# A minibinder against an IPT/TIG domain-containing protein

The binder covered a patch of strands and adjoining loops on an IPT/TIG domain-containing protein from an Actinomycetes bacterium. This surface offered a tryptophan and a proline in a loop, basic side chains on the neighbouring strands, and a small hydrophobic area formed by valines. Every verdict on binding here came from a computed assessment of a predicted structure, with nothing measured.

Target sequence: MEITATREGYATLALLSPATARIHDNVLEPKVALDREKVRAGAKLTVTGAGLTPGDAYALRLWPDELASAVADEFGEIRVRVAIPAAAELGERRIKLVAPDGTVLTATVEVLPAER

Starting binder, 73 residues: SIVYKMLMNSMPESVFEGDKKKGKKEFKKKAKAFFKKNKKGKYGKEVRKFAKTMDSGMMDILFDIMWKMNNPQ

Structure prediction before any mutation:
């Protein structure tokens, strides 16, 4: 019966549709996030990365310093707690997570004066 | 090398972001100010020695190094 073969062939083509082949943005897009929008110089914050390459070592930077280095786990994730340098420049700052190939992920934080 | 670290720490991140041409111009302006401010300070001898090596070509090289530190691609 040719009808059965045609339906099976069509179903196979439907599985290869653009929607089925499309990669979900949240799963494939690397990102970095912080646990707070503001932090005092010298205080700590938590940095999380997702969508990273498992096993790659990432550098966590806040110009001009490297704050930490961490290896992405088997799920492509990083979670580290770091101190903002006491001498850090104040104001809106960029915390960068740098891949081995030089790709940079950026999160914004406001650095406030240190507590007295 | 202490002067290099002092110079790097004197530069806000904004010098090494966005428009590279504008950043280079700002870098040279701030570097001249840094040398003027520090030539008679605690490390004045080292600052003056370092400043003698800083012609326009060396300034370009130093800016590019710091730019790549902030933009590693």
């Amino acid at each position: 019966m040719e009808i059965t073969a045609t339906r099976e062939g069509y179903a196979t083509l439907a599985l290869l549709s653009p929607a089925t082949a499309r990669i979900h943005d949240n799963v494939l897009e690397p990102k970095v996030a912080l646990d707070r929008e503001k932090v005092r110089a010298g205080a700590k914050l938590t940095v999380t990365g997702a969508g990273l390459t498992p096993g790659d070592a990432y550098a966590l930077r806040l110009w001009p310093d490297e704050l930490a280095s961490a290896v992405a786990d088997e799920f492509g994730e990083i979670r580290v707690r770091v101190a903002i340098p006491a001498a850090a420049e104040l104001g809106e700052r960029r915390i960068k997570l740098v891949a081995p190939d030089g790709t940079v992920l950026t999160a914004t934080v406001e650095v406030l004066p240190a507590e007295r | 090398s202490i002067v290099y670290k002092m110079l790097m720490n004197s530069m806000p991140e904004s010098v090494f972001e966005g428009d590279k041409k504008k950043g280079k111009k700002e870098f040279k302006k701030k570097a001249k100010a840094f040398f003027k401010k520090n030539k008679k300070g605690k490390y004045g001898k080292e600052v003056r020695k370092f400043a003698k090596t800083m012609d326009s070509g060396m300034m370009d090289i130093l800016f590019d190094i710091m730019w790549k530190m902030n933009n590693p691609q």

At the start, the binder's Met8, Glu13, Phe16, Met66, Met69 and Asn70 surrounded the target's Trp63. Binder residues Glu13 and Glu17 formed salt bridges with the basic strands, while Pro72 and Gln73 in the binder's tail lay on and beside the valines. Each step applied one or more substitutions to the template, meaning the best design up to that point.

## The tryptophan and the basic strands

Step 1, M69N in helix 4, gave a far poorer predicted binder. The methionine had rested against the target's Trp63, whereas the variant could not be placed on the target with confidence. A short, polar asparagine was probably ill suited to covering the indole ring.

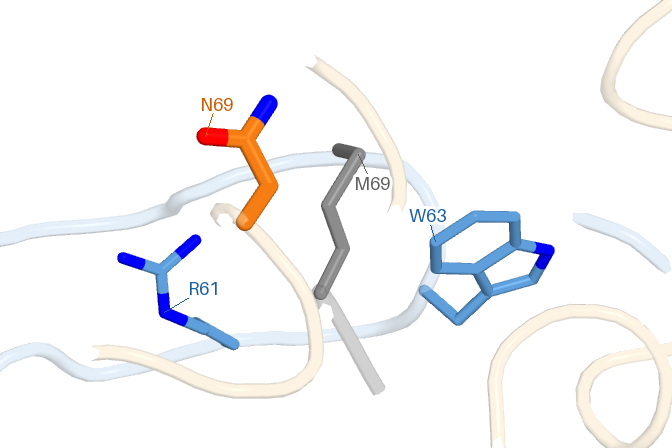
M69N beside the target's Arg61 and Trp63, with the old side chain in gray, the new one in orange and target residues in blue. The close-ups each come from a single predicted structure, whose polar contacts are dashed; some don't hold up in repeat predictions, and the text doesn't count them.

In step 2, the loop substitution E13V made the design a much poorer predicted binder. Glu13 had touched the target's Trp63, formed salt bridges with Arg93 and Lys96, and made a backbone hydrogen bond to Glu89. No reliable complex emerged with valine, which lacks both the charge and the reach for those salt bridges.

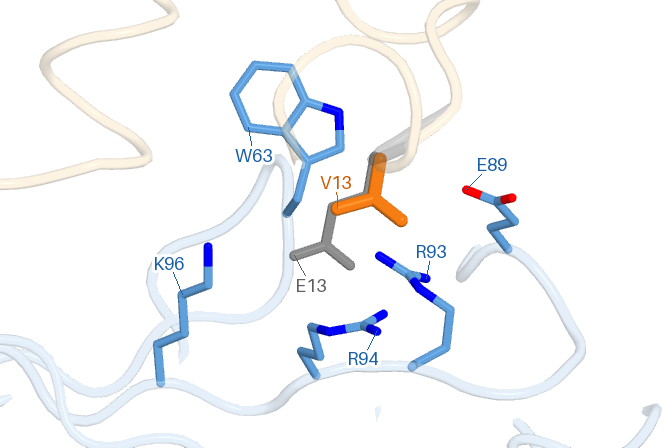
E13V laid onto the template's pose, with the target's Trp63, Glu89, Arg93, Arg94 and Lys96.

Step 3 tried E13L, and the result was a far poorer predicted binder than the template. The binding mode was again uncertain. Leucine is closer to glutamate in length, so extra hydrophobic reach apparently could not stand in for a carboxylate among basic residues.

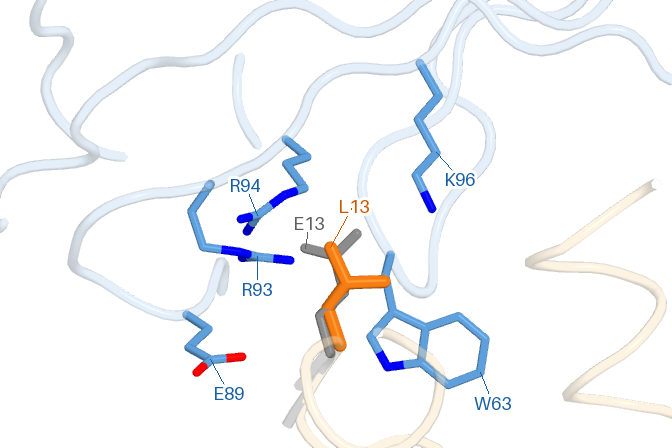
E13L superimposed on the template's pose, near the target's Trp63, Arg93 and Lys96.

Step 4 combined M11K, F16W, M66I and M69Q, yielding a far poorer predicted binder. The original residues had all met the target's Trp63, Met11 through a backbone hydrogen bond and the others through packing. The variant had no dependable pose. Disturbing the tryptophan's surroundings was a plausible cause, but no single substitution could be blamed.

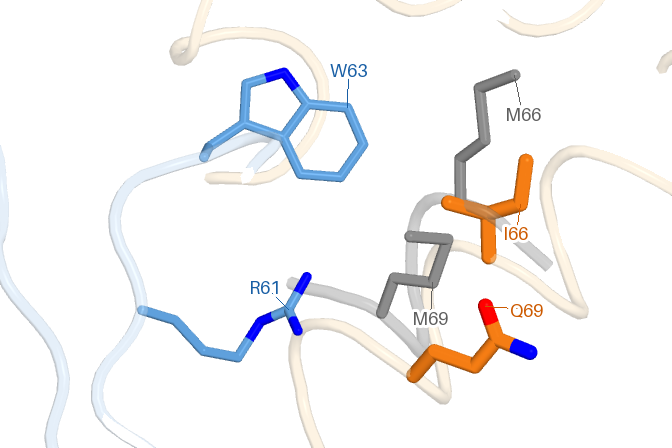
M69Q and M66I laid onto the template's pose, with the target's Arg61 and Trp63.

With E17Q, step 5 produced a much poorer predicted binder. Glu17, in the binder's loop, had lain against the target's Arg94 and formed a salt bridge with it. Glutamine has nearly the same shape but is neutral, so the loss of a credible pose suggested that the charge mattered.

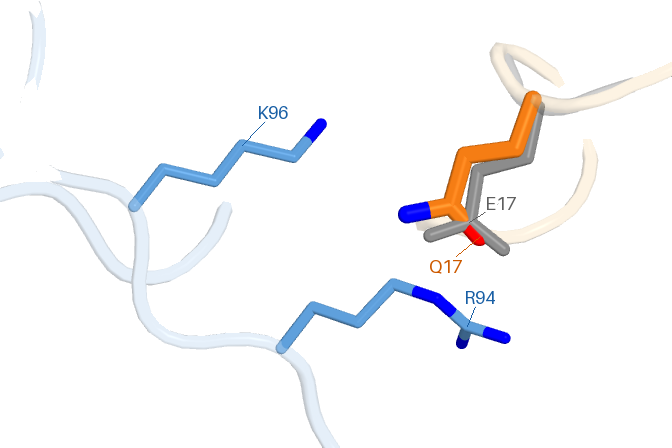
E17Q overlaid on the template's pose, beside the target's Arg94 and Lys96.

## The helices and the tail

Step 6, T53N in helix 3, gave about as good a predicted binder as the template, which stayed in place. Neither side chain made lasting contact with the target. Elsewhere, the binder's Gln73 lost its hydrogen bond to the backbone of the target's Gly102, at no evident cost.

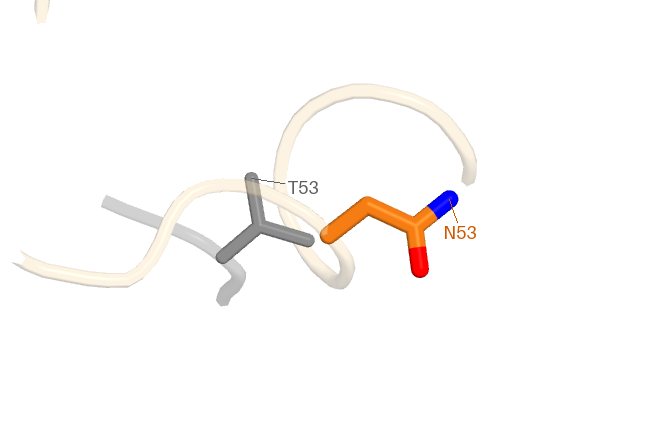
T53N, with no target residue near enough to be drawn.

Step 7 brought together M8Q, K30R, T53S and L62I, and this better predicted binder became the template. In helix 1, Gln8 sat against the target's Trp63 and Pro64 as methionine had. The other substituted positions, in helices 2, 3 and 4, had no persistent target contacts. The binder's Met69 gained a backbone hydrogen bond to the target's Arg61, while the bond from Gln73 to the target's Gly102 disappeared. The helices may have settled slightly differently, but the gain could not be assigned to any one substitution.

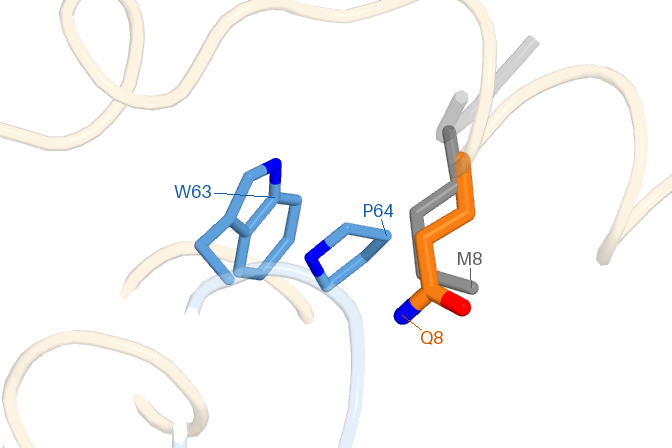
M8Q next to the target's Trp63 and Pro64.

E13Y, in step 8, left a far poorer predicted binder. Glutamate had paired with the target's Arg93 and Lys96, and the tyrosine variant found no convincing placement. Tyrosine can form hydrogen bonds, but it is bulky and, like valine and leucine, offers no negative charge.

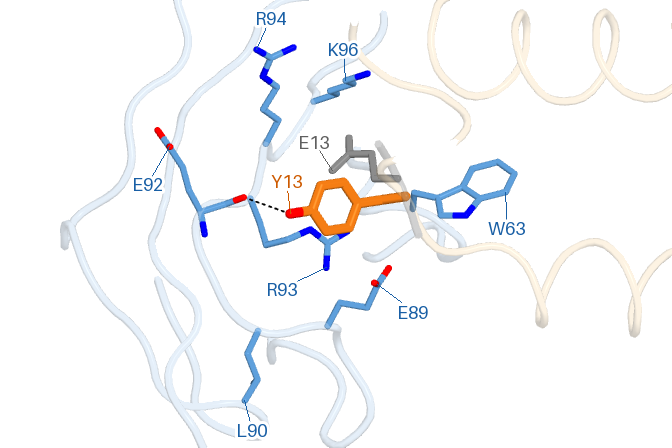
E13Y among target residues including Trp63, Glu89, Arg93, Arg94 and Lys96.

Step 9 introduced P72H and gave a much poorer predicted binder. Proline had nestled against the target's Val98 and Val104, but with histidine the pose became unreliable. Proline's compact, nonpolar ring probably suited the valines, and its restricted backbone may also have steadied the tail.

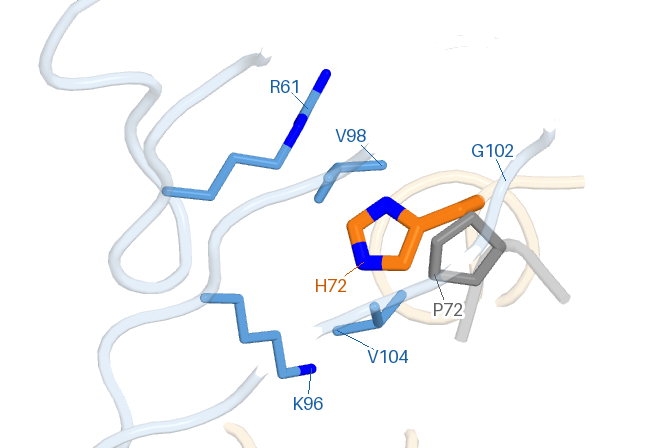
P72H with the target's Arg61, Lys96, Val98, Gly102 and Val104.

## Helix 4 and the acidic loop

The M66L variant of step 10 was a poorer predicted binder. Both methionine and leucine leaned on the target's Trp63 from helix 4, so the contacts did not explain the decline. The flexible, unbranched methionine may simply have fitted the ring more closely.

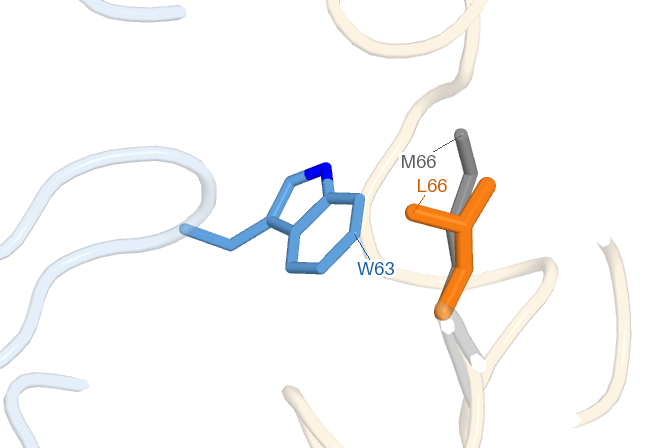
M66L beside the target's Trp63.

Step 11 made N9E, M66T, M69L and Q73E at once, resulting in a far poorer predicted binder. In the template, Asn9 had only grazed the target's Pro64, and Gln73 had touched its Thr103. Both methionines had covered the target's Trp63, with Met69 also making a backbone hydrogen bond to its Arg61. The variant could not be positioned reliably. A small, polar threonine at position 66 may have weakened the packing, though this step did not separate the effects.

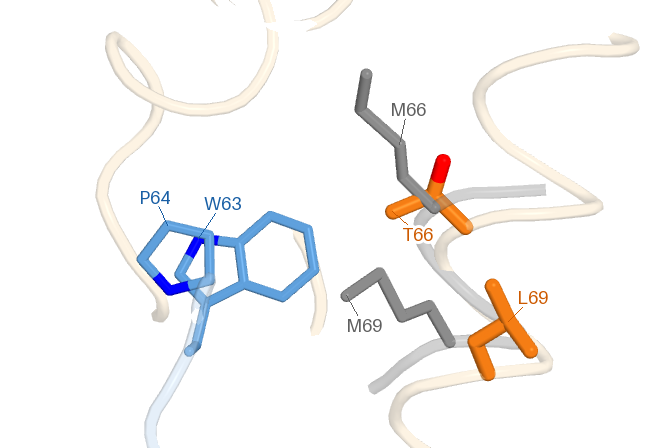
M69L and M66T laid onto the template's pose, with the target's Trp63 and Pro64.

N70Y in step 12 made a better predicted binder and was carried forward. Asparagine, in helix 4, had touched the target's Trp63 and hydrogen-bonded to Lys96 through both backbone and side chain. Tyrosine kept the tryptophan contact and the backbone bond, and lay against Lys96 in place of the side-chain bond. Meanwhile, the binder's Glu13 lost its salt bridge to that lysine, settled against the target's Arg93 and Arg94, and gained a hydrogen bond to the Arg94 backbone. The benefit may have come from the aromatic ring covering the lysine's hydrocarbon stem, from the new arrangement of Glu13, or from both.

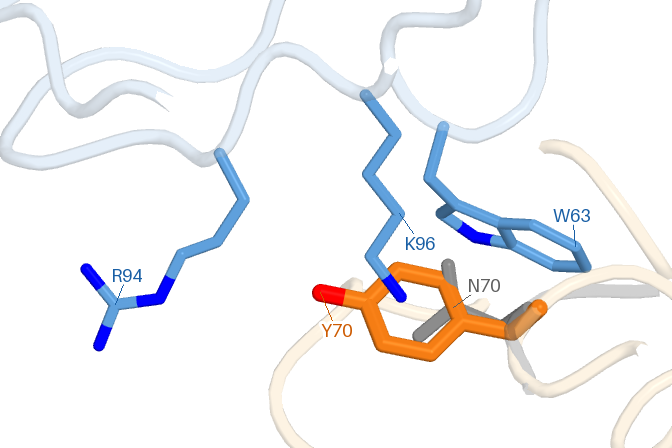
N70Y with the target's Trp63, Arg94 and Lys96.

Step 13 applied E13S to the new template and gave a far poorer predicted binder. Serine still touched the target's Trp63 and made a backbone hydrogen bond to Glu89. Gone were the salt bridge to Arg93, the hydrogen bond to the Arg94 backbone and the packing against both arginines. A small, neutral side chain seemed unable to engage this strand.

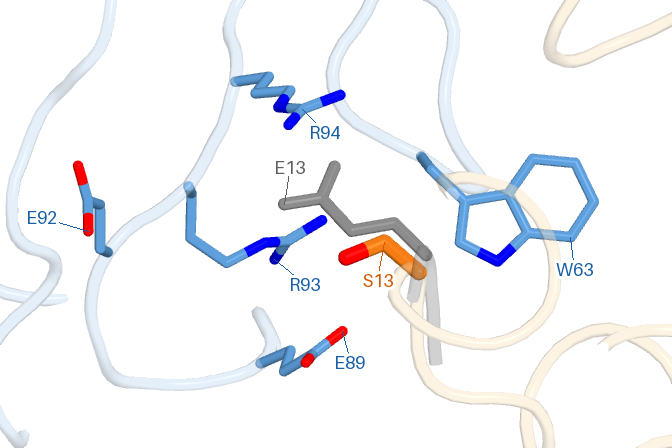
E13S with the target's Trp63, Glu89, Glu92, Arg93 and Arg94.

Made alone in step 14, M69L gave neither a better nor a poorer predicted binder, and the template kept methionine. Leucine preserved the contact with the target's Trp63 and the backbone hydrogen bond to Arg61. Set beside the similarly sized asparagine of step 1, this suggested that the position needed hydrophobic character. It also made M69L a less likely cause of the decline in step 11, although the template had since changed.

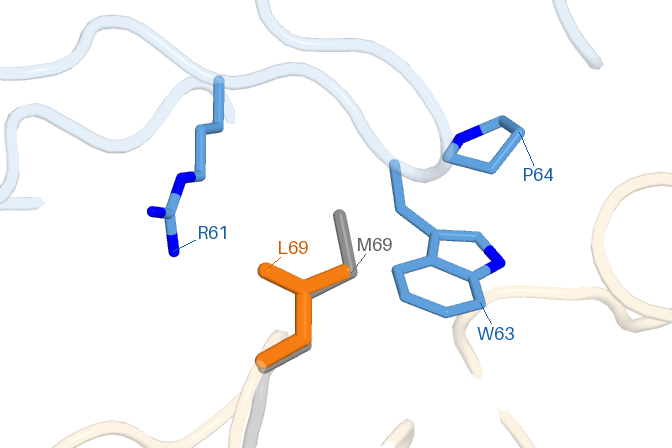
M69L near the target's Arg61, Trp63 and Pro64.

In step 15, Y70I turned the template into a much poorer predicted binder. Tyrosine had spanned the target's Trp63 and Lys96, whereas isoleucine yielded no trustworthy complex. Since polar asparagine had supported a pose earlier, hydrophobicity alone seemed insufficient here. Isoleucine's branching close to the backbone may have fitted badly where a flat amide or ring had been accommodated.

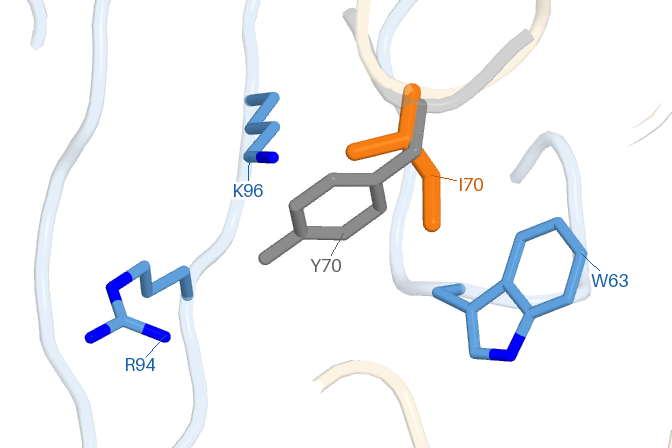
Y70I beside the target's Trp63, Arg94 and Lys96.

## Helix 1 and the adjoining loop

Step 16, F16M, produced a better predicted binder, which became the template. This loop position met the target's Trp63 both before and after, so the contacts offered no clear explanation. One possibility was that methionine adapted to the indole more easily than a rigid phenyl ring while keeping the contact nonpolar.

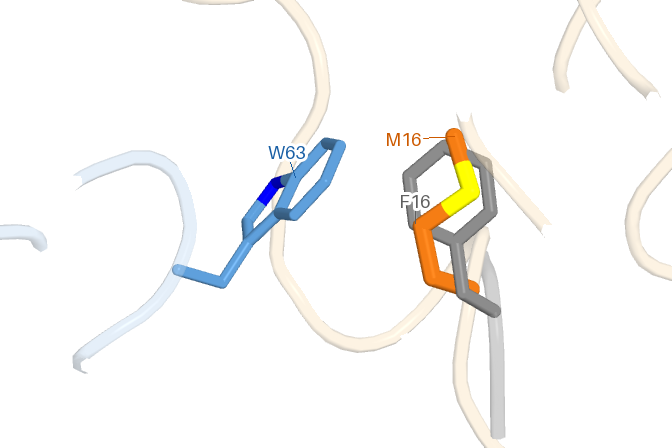
F16M next to the target's Trp63.

With E13D in step 17, the design was a far poorer predicted binder. Glutamate had lain against the target's Trp63, Arg93 and Arg94, forming a salt bridge with Arg93 and hydrogen bonds with Glu89 and the Arg94 backbone. Aspartate kept the charge but is shorter by a methylene group, and no well-defined pose remained. Together with the other substitutions at this position, this implied that charge and reach were both needed.

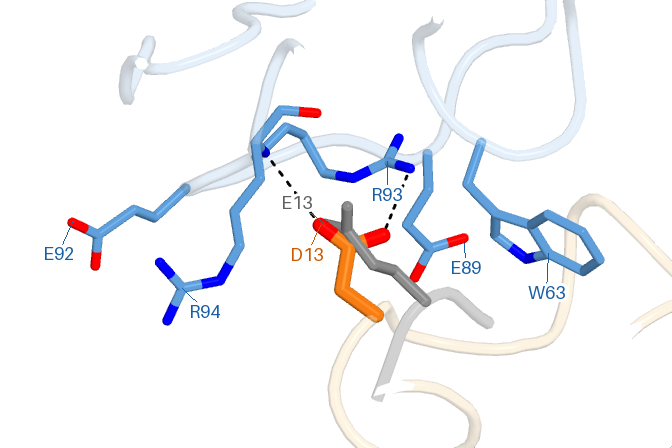
E13D with the target's Trp63, Glu89, Glu92, Arg93 and Arg94.

Step 18 placed Q8W in helix 1, and the outcome was a much poorer predicted binder. The new side chain still met the target's Trp63 but no longer touched Pro64. The binder's Glu13 also lost its packing against the target's Arg94 and its hydrogen bond to that residue's backbone. The bulky ring may have displaced the nearby loop in a way that slender glutamine did not.

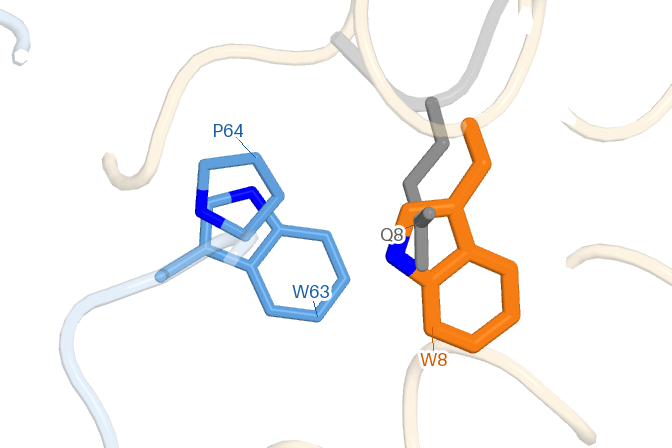
Q8W beside the target's Trp63 and Pro64.

## The whole interface

The best design was the template from step 16, a far better predicted binder than the start, with a confidently modelled interface. It carried M8Q, F16M, K30R, T53S, L62I and N70Y.

Final sequence: SIVYKMLQNSMPESVMEGDKKKGKKEFKKRAKAFFKKNKKGKYGKEVRKFAKSMDSGMMDIIFDIMWKMYNPQ

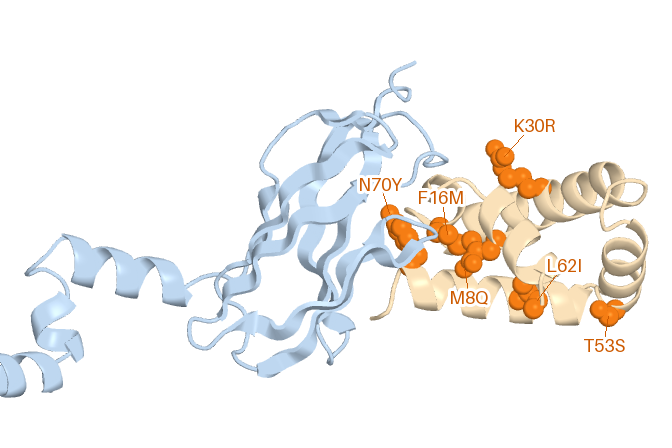
The whole final complex, with the target in pale blue, the binder in pale orange and the side chains that differ from the start as orange spheres.

The predictions favored a binder that enclosed the target's Trp63 in flexible, largely nonpolar side chains, supported by a backbone hydrogen bond from binder position 11. Methionine was preferred over phenylalanine at binder position 16 and over leucine at 66, while either methionine or leucine served at 69. Position 8 suited a slender residue, such as glutamine or methionine, that also reached the target's Pro64.

Along the basic strands, they favored the binder's Glu13 and Glu17 facing the target's Arg93 and Arg94, with the binder's Tyr70 against the target's Trp63 and Lys96. In the tail, they favored a compact Pro72 beside the target's Val104.

The changes to avoid, by these predictions, were shortening or neutralizing the binder's Glu13 and removing the charge of Glu17. Predicted binding also fell sharply with a short polar residue at 69, isoleucine at 70, histidine at 72 or a bulky tryptophan at 8.